The binder covers a largely helical surface of the MPN domain-containing protein, where a patch of leucines and other nonpolar side chains is bordered by charged residues. It is a 94-residue minibinder that meets this surface with its second and third helices.

Target sequence: MIYLETYLDDDRLPVIEKTKICEEKVTLNNPELIFNFLNKYLRLGKRTEEYVYLICFDTKSHPLGLFEISHGTVNSAVLSPREIYMKALLCGAANIVMVHNHPSGDVSPSQVDMNAMERIKSVGELLSLPLMDFIICGDISYFSAKKQSIL

Starting binder: MKKKKKLKFEFGGKEIDLEEVIEKFEELEKEIDKYNSEVHDDIKDIMKWIIRALKKYEERGLEDSPVTKYLQRVLVIALEKMREEVKEIKKEKQ

Predicted structure:
Amino acid sequence: MIYLETYLDDDRLPVIEKTKICEEKVTLNNPELIFNFLNKYLRLGKRTEEYVYLICFDTKSHPLGLFEISHGTVNSAVLSPREIYMKALLCGAANIVMVHNHPSGDVSPSQVDMNAMERIKSVGELLSLPLMDFIICGDISYFSAKKQSIL
Amino acid sequence: MKKKKKLKFEFGGKEIDLEEVIEKFEELEKEIDKYNSEVHDDIKDIMKWIIRALKKYEERGLEDSPVTKYLQRVLVIALEKMREEVKEIKKEKQ
């Protein structure tokens, strides 16, 4: 599994740098597998701040890697579809999953979370880059918009 | 070696070059700006970024690279979907 970061090249276009998280190929095709992976390797449910991750997948649902979109206060300005989809496009994603944590352990989505999810979903539809799930992680539990039939 | 405008797009059953794609995007942008939406602003910014990247890849001779081909496909899809949105909006005003 690959951690992805973006930097600007000399033409001020973003380029991807890759760092290995683990040697093994991982299956991340459902929210429980995603939740368990992020808690094991990133300790997401134990973080003191809110983090937002983007996971990109190929046409066969194999993970291409993950980006950290932000950490600290999560709001609509931080969850920009422009930045999210530029990153997804750079790695050639066929679809994406968004994940963040609530340090409180309460995995219920806020109105800010719901608004961000709807905006990201709408842009993805116009690009044929669907948002397949929107996941909120706590320490021992998670919310999945896909499992709740909201996506 | 071939160094001039190597990117070709299929749009509306016709082969067009990057300059023609940019013209179609700019025409579509004018129509969409009449309706102001956060999602439309997001998609416009993403499409402008794709166009800038494609210009640079064409200059670098990277017309056959996988990332170039992928961005070309996404740009055409986005143009078609935004064009359909404008058509639906105009029908509702009848």

All structures and outcomes here are computed, and none has been confirmed by experiment. Each mutant changes the binder and is compared with the baseline, the best design up to that point. A mutation is carried forward only when its mutant becomes the baseline.

What happens with Ala78Gly, in helix 3?

Prediction: The modelled interaction gets much weaker. Ala78 grazes the target's Leu126 and Leu127, whereas glycine reaches only Leu126. The binder's Ile77 picks up Leu127, but its Lys81 loses a hydrogen bond to the backbone of target Glu125. Glycine removes a methyl group and favors helices less than alanine does, so it may loosen this stretch.

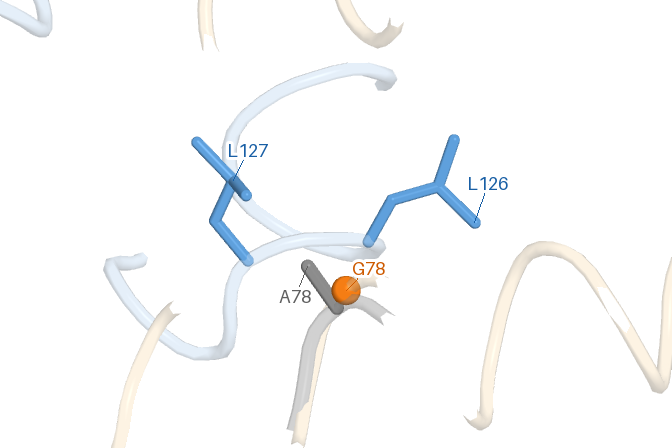
Ala78Gly beside target Leu126 and Leu127, with the old side chain in gray, the new one in orange and the target's residues in blue. The close-ups each come from a single predicted structure, whose polar contacts are dashed; the discussion ignores those that don't recur across predictions.

How does Ile50Thr, in helix 2, fare?

Prediction: This mutant is expected to be a weaker binder. Ile50 rests against the target's Leu89, which threonine hardly reaches. Both side chains branch at the beta carbon, but threonine is shorter and carries a hydroxyl, probably a poor match for a leucine surface.

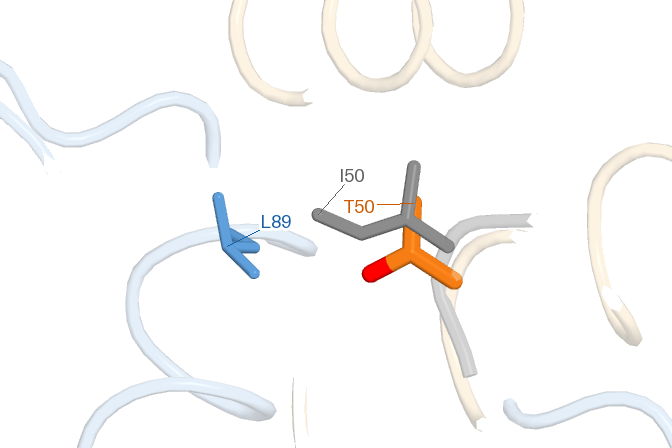
Ile50Thr with target Leu89.

What does Leu71Ala do in helix 3?

Prediction: It is computed to be strongly unfavorable. Leu71 also sits against the target's Leu89, and alanine leaves only a faint contact. Alanine suits a helix well, so the likelier cause is lost nonpolar bulk, which may both cover Leu89 and brace the binder's helices.

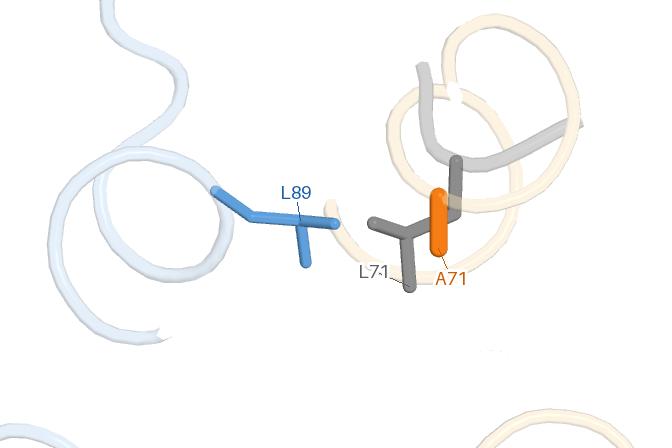
Leu71Ala with target Leu89.

What is the effect of Trp49Val, in helix 2?

Prediction: The mutant comes out far behind in the prediction. The broad ring of Trp49 lies across the target's Pro14, Met86, Leu89 and Leu90, while valine keeps only Met86. Valine is nonpolar too, but apparently much too small to span this patch.

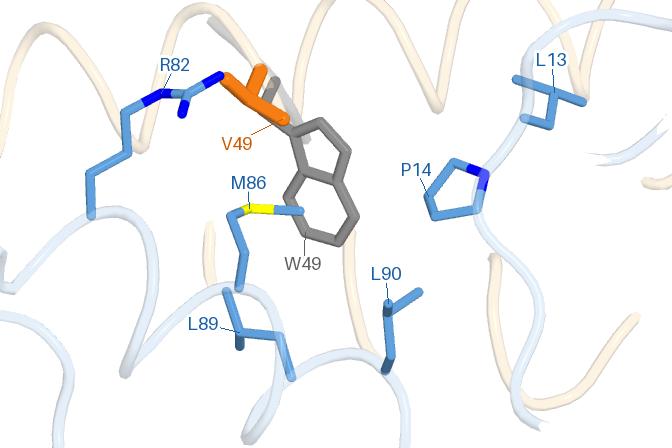
Trp49Val among target Leu13, Pro14, Arg82, Met86, Leu89 and Leu90.

How does the design respond to Ile46Asn, in helix 2?

Prediction: By the model, it is much less likely to bind. In the baseline, Ile46 nestles against the target's Arg82 and Leu127. The mutant cannot be placed reliably on the target, so its contacts are unknown. A plausible reason is that asparagine's amide would give up water here without finding hydrogen-bond partners in return.

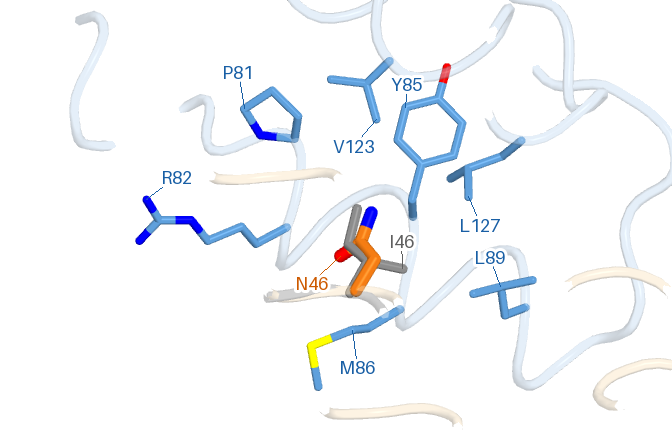
Ile46Asn, with the mutant overlaid on the baseline's pose, near target Arg82, Tyr85, Met86, Leu89 and Leu127.

What comes of Val74Leu, in helix 3?

Prediction: A much weaker binder is expected. Val74 contacts the target's Leu89, but with leucine in its place the model settles on no trustworthy arrangement of the complex. The chemistry stays nonpolar, which points to shape: the longer side chain may not fit the space available.

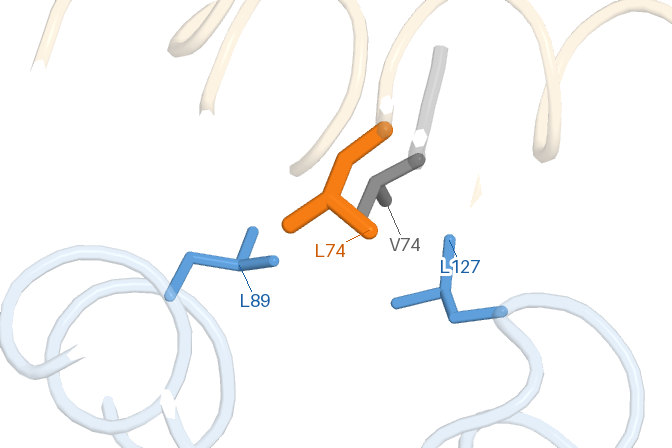
Val74Leu with target Leu89 and Leu127.

What about Glu85Asp, in helix 3?

Prediction: The modelled interaction is essentially unchanged, and the baseline stays. Either acid only brushes the target's Leu126. Shortening the side chain preserves its charge and seems to cost little at such a peripheral position.

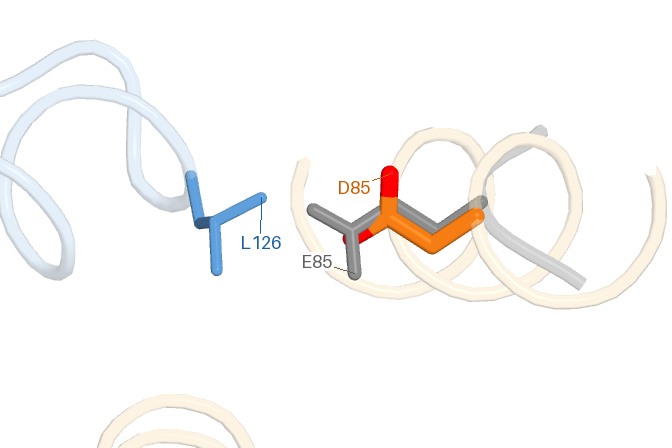
Glu85Asp with target Leu126.

How does Val39Met, in helix 2, compare with the baseline?

Prediction: The change is computed to be unfavorable. Val39 fits against the target's Ser122 and Val123, while methionine makes no consistent contact. Nearby, the binder's Asp42 loses target Val123, and its Ile43 and Ile46 lose Leu127, although Val74 gains that leucine. The longer side chain seems to unseat this part of the helix.

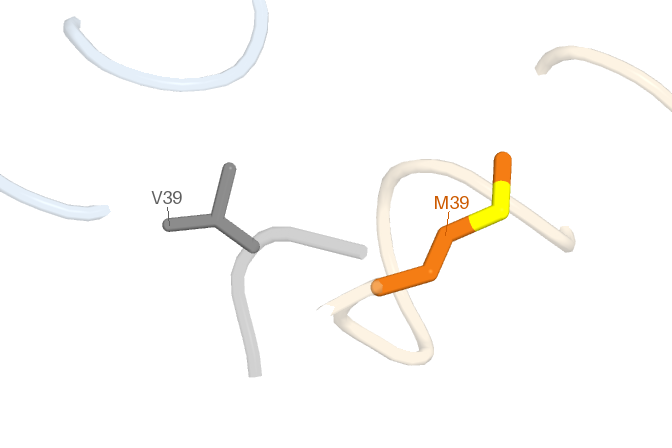
Val39Met, with the baseline binder overlaid on the mutant's pose and no target residue near enough to be drawn.

Where does Trp49Met, in helix 2, leave the design?

Prediction: It comes out behind in the prediction. Methionine keeps the target's Met86 and reaches Arg82, but gives up Pro14, Leu89 and Leu90. The setback is smaller than with valine, which suggests that a long, flexible side chain can replace some of the tryptophan's coverage, though not that of its whole flat face.

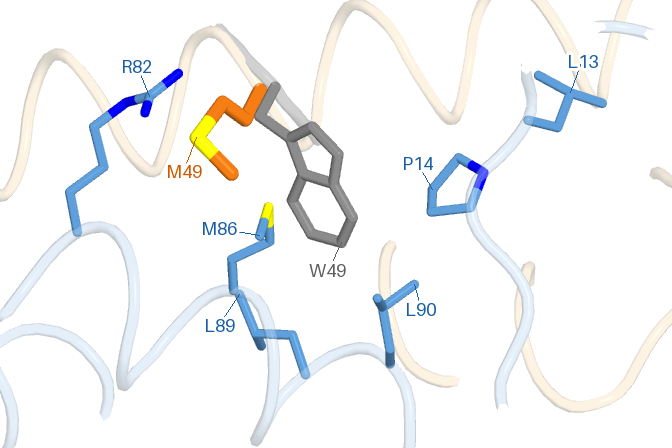
Trp49Met among target Leu13, Pro14, Arg82, Met86, Leu89 and Leu90.

What follows from Lys81Val, in helix 3?

Prediction: The modelled interaction weakens sharply. Lys81 lays its carbon chain along the target's Leu126 and donates a hydrogen bond to the backbone of Glu125. Valine retains the leucine contact but cannot make that bond. The lost polar anchor is a likely cause, and valine's poorer fit to a helix may add to it.

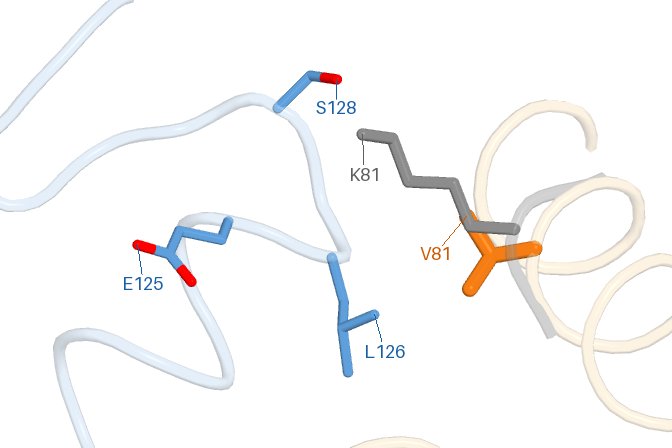
Lys81Val with target Glu125, Leu126 and Ser128.

How does Tyr70Trp, in helix 3, turn out?

Prediction: The mutant is about level with the baseline in the prediction and is not kept. Tyr70 leans on the target's Leu89 and Gly92 and hydrogen-bonds to the backbone of Ala93. Tryptophan gives up that bond while spreading over Leu89, Gly92, Ala93 and Ala94. The gain and loss may cancel, or neither may matter much.

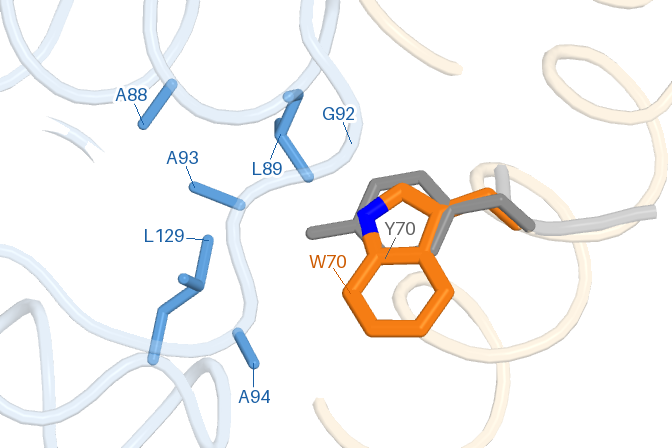
Tyr70Trp near target Leu89, Gly92, Ala93 and Ala94.

What does the model make of Glu85Trp, in helix 3?

Prediction: The mutant is less likely to bind, by the model. Tryptophan presses against the target's Leu126, which glutamate only skims, so the contacts do not explain the result. Since aspartate is tolerated, this position may prefer an acidic or less bulky residue.

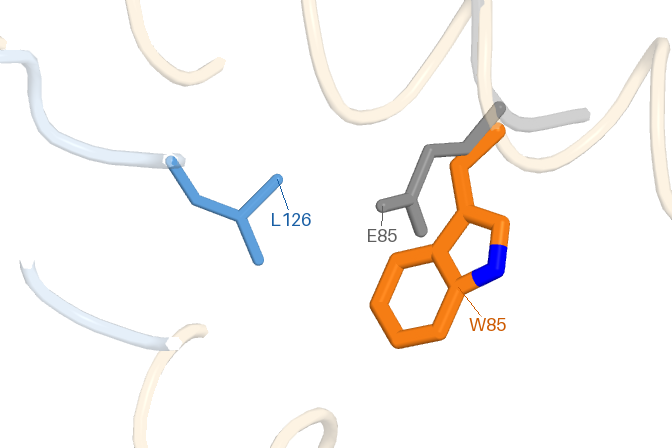
Glu85Trp with target Leu126.

What happens with Asp45Ser, in helix 2?

Prediction: The change is computed to be neutral, so Asp45 remains. Aspartate lies against the target's Arg82, and serine keeps that contact while adding a hydrogen bond. Such a bond may offer little over bonding to water, or may just offset the loss of a negative charge near the arginine.

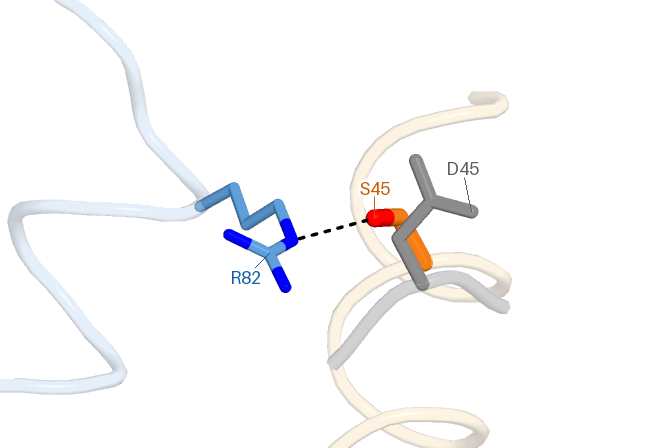
Asp45Ser with target Arg82.

What is the effect of Tyr70Asn, in helix 3?

Prediction: The modelled interaction gets stronger, and this mutant becomes the baseline. The tyrosine's contacts with target Leu89 and Gly92 and its bond to Ala93 give way to a hydrogen bond from asparagine to the backbone of Leu89. Elsewhere, the binder's Val74 gains target Leu127 and its Tyr57 gains Leu13, while Lys56 loses Asp11. With tryptophan no better than tyrosine, a ring appears unnecessary here. A short polar side chain bonded to the backbone may seat the helix more comfortably.

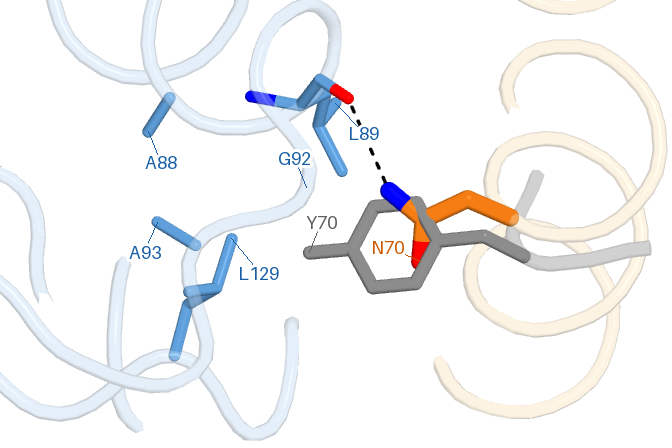
Tyr70Asn near target Ala88, Leu89, Gly92 and Ala93.

How does Ala78Gly fare in helix 3, now alongside Asn70?

Prediction: It is expected to be a weaker binder than the new baseline. Of alanine's light contacts with the target's Leu126 and Leu127, glycine this time keeps Leu127. The binder's Met82 also loses target Leu126, and its Arg52 comes close to the like-charged Arg82. The penalty is milder than before, but both backgrounds suggest that alanine helps hold the helix in position.

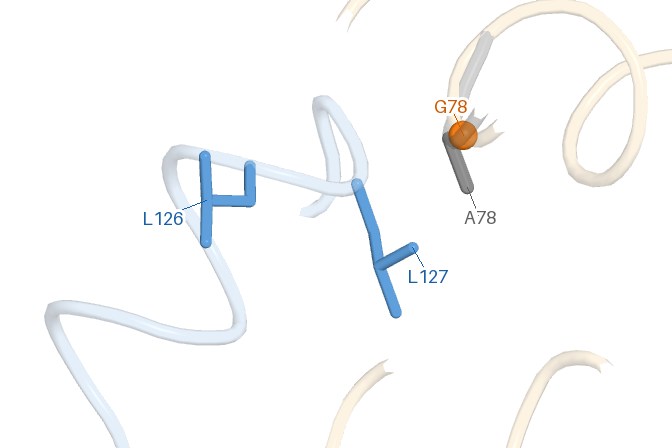
Ala78Gly in the Asn70 background, with target Leu126 and Leu127.

What does Ile43Val do in helix 2?

Prediction: The mutation is computed to be favorable and joins Asn70 in the baseline. Ile43 contacts the target's Val123, Leu126 and Leu127. Valine, shorter by a carbon, lets go of Leu127, while the binder's Ile46 gains target Tyr85. Trimming the side chain may let the helix settle better while keeping the site nonpolar.

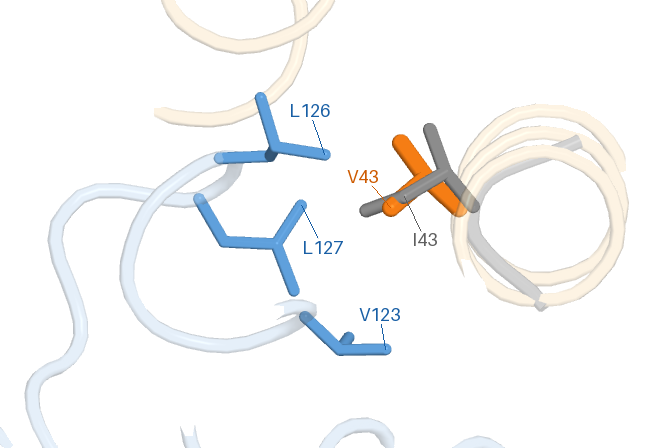
Ile43Val with target Val123, Leu126 and Leu127.

What comes of Glu38Asp, in helix 2?

Prediction: The modelled interaction holds roughly steady, and Glu38 is retained. Glutamate lies along the target's Arg119 and forms a salt bridge with it, whereas the shorter aspartate keeps the contact without the bridge. The binder's Trp49 also loses target Pro14. The bridge seems dispensable, perhaps because the binder's Asp42 pairs with the same arginine.

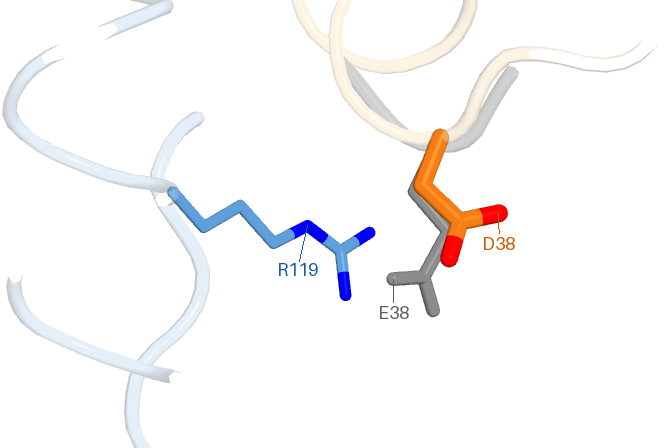
Glu38Asp with target Arg119.

The best design overall is Ile43Val/Tyr70Asn. It comes out far ahead of the starting binder in the prediction, and its interface is modelled with confidence.

Final binder: MKKKKKLKFEFGGKEIDLEEVIEKFEELEKEIDKYNSEVHDDVKDIMKWIIRALKKYEERGLEDSPVTKNLQRVLVIALEKMREEVKEIKKEKQ

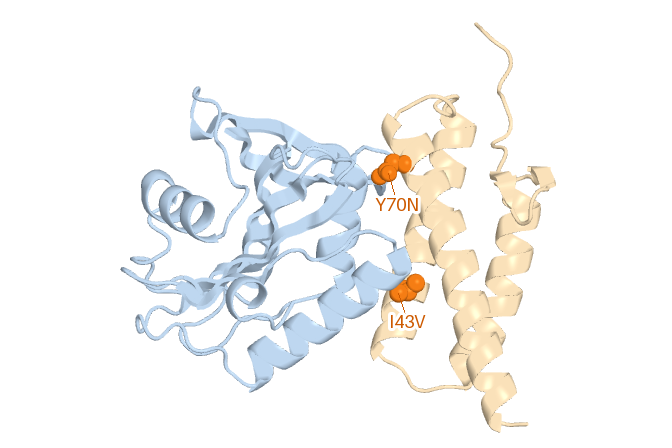
The whole final complex, with the target in pale blue, the binder in pale orange and the side chains of Ile43Val/Tyr70Asn as orange spheres.

For this target, the predictions favor a closely fitted nonpolar center. Binder position 49 wants a broad aromatic side chain over target Pro14, Met86, Leu89 and Leu90. The binder's Ile50, Leu71 and Val74 gather around target Leu89, and its Ile46 lies against Arg82, Tyr85 and Leu127. Toward target Ser122, Val123, Leu126 and Leu127, compact residues do best: valine at binder positions 39 and 43, and alanine at 78.

Around that center, the predictions favor polar side chains that reach the target's backbone, with Asn70 bonding to Leu89 and Lys81 to Glu125. The binder's Asp42 pairs with target Arg119, and its Arg60 with Asp9 and Asp11, though neither position is tested. Binder positions 38, 45 and 85 each tolerate a smaller polar residue.

The changes to avoid, by the model, are shrinking binder positions 49 or 71, making 46 or 50 polar, lengthening 39 or 74, and placing glycine at 78, valine at 81 or tryptophan at 85. On this surface, a side chain's fit appears to matter more than how much of the target it touches.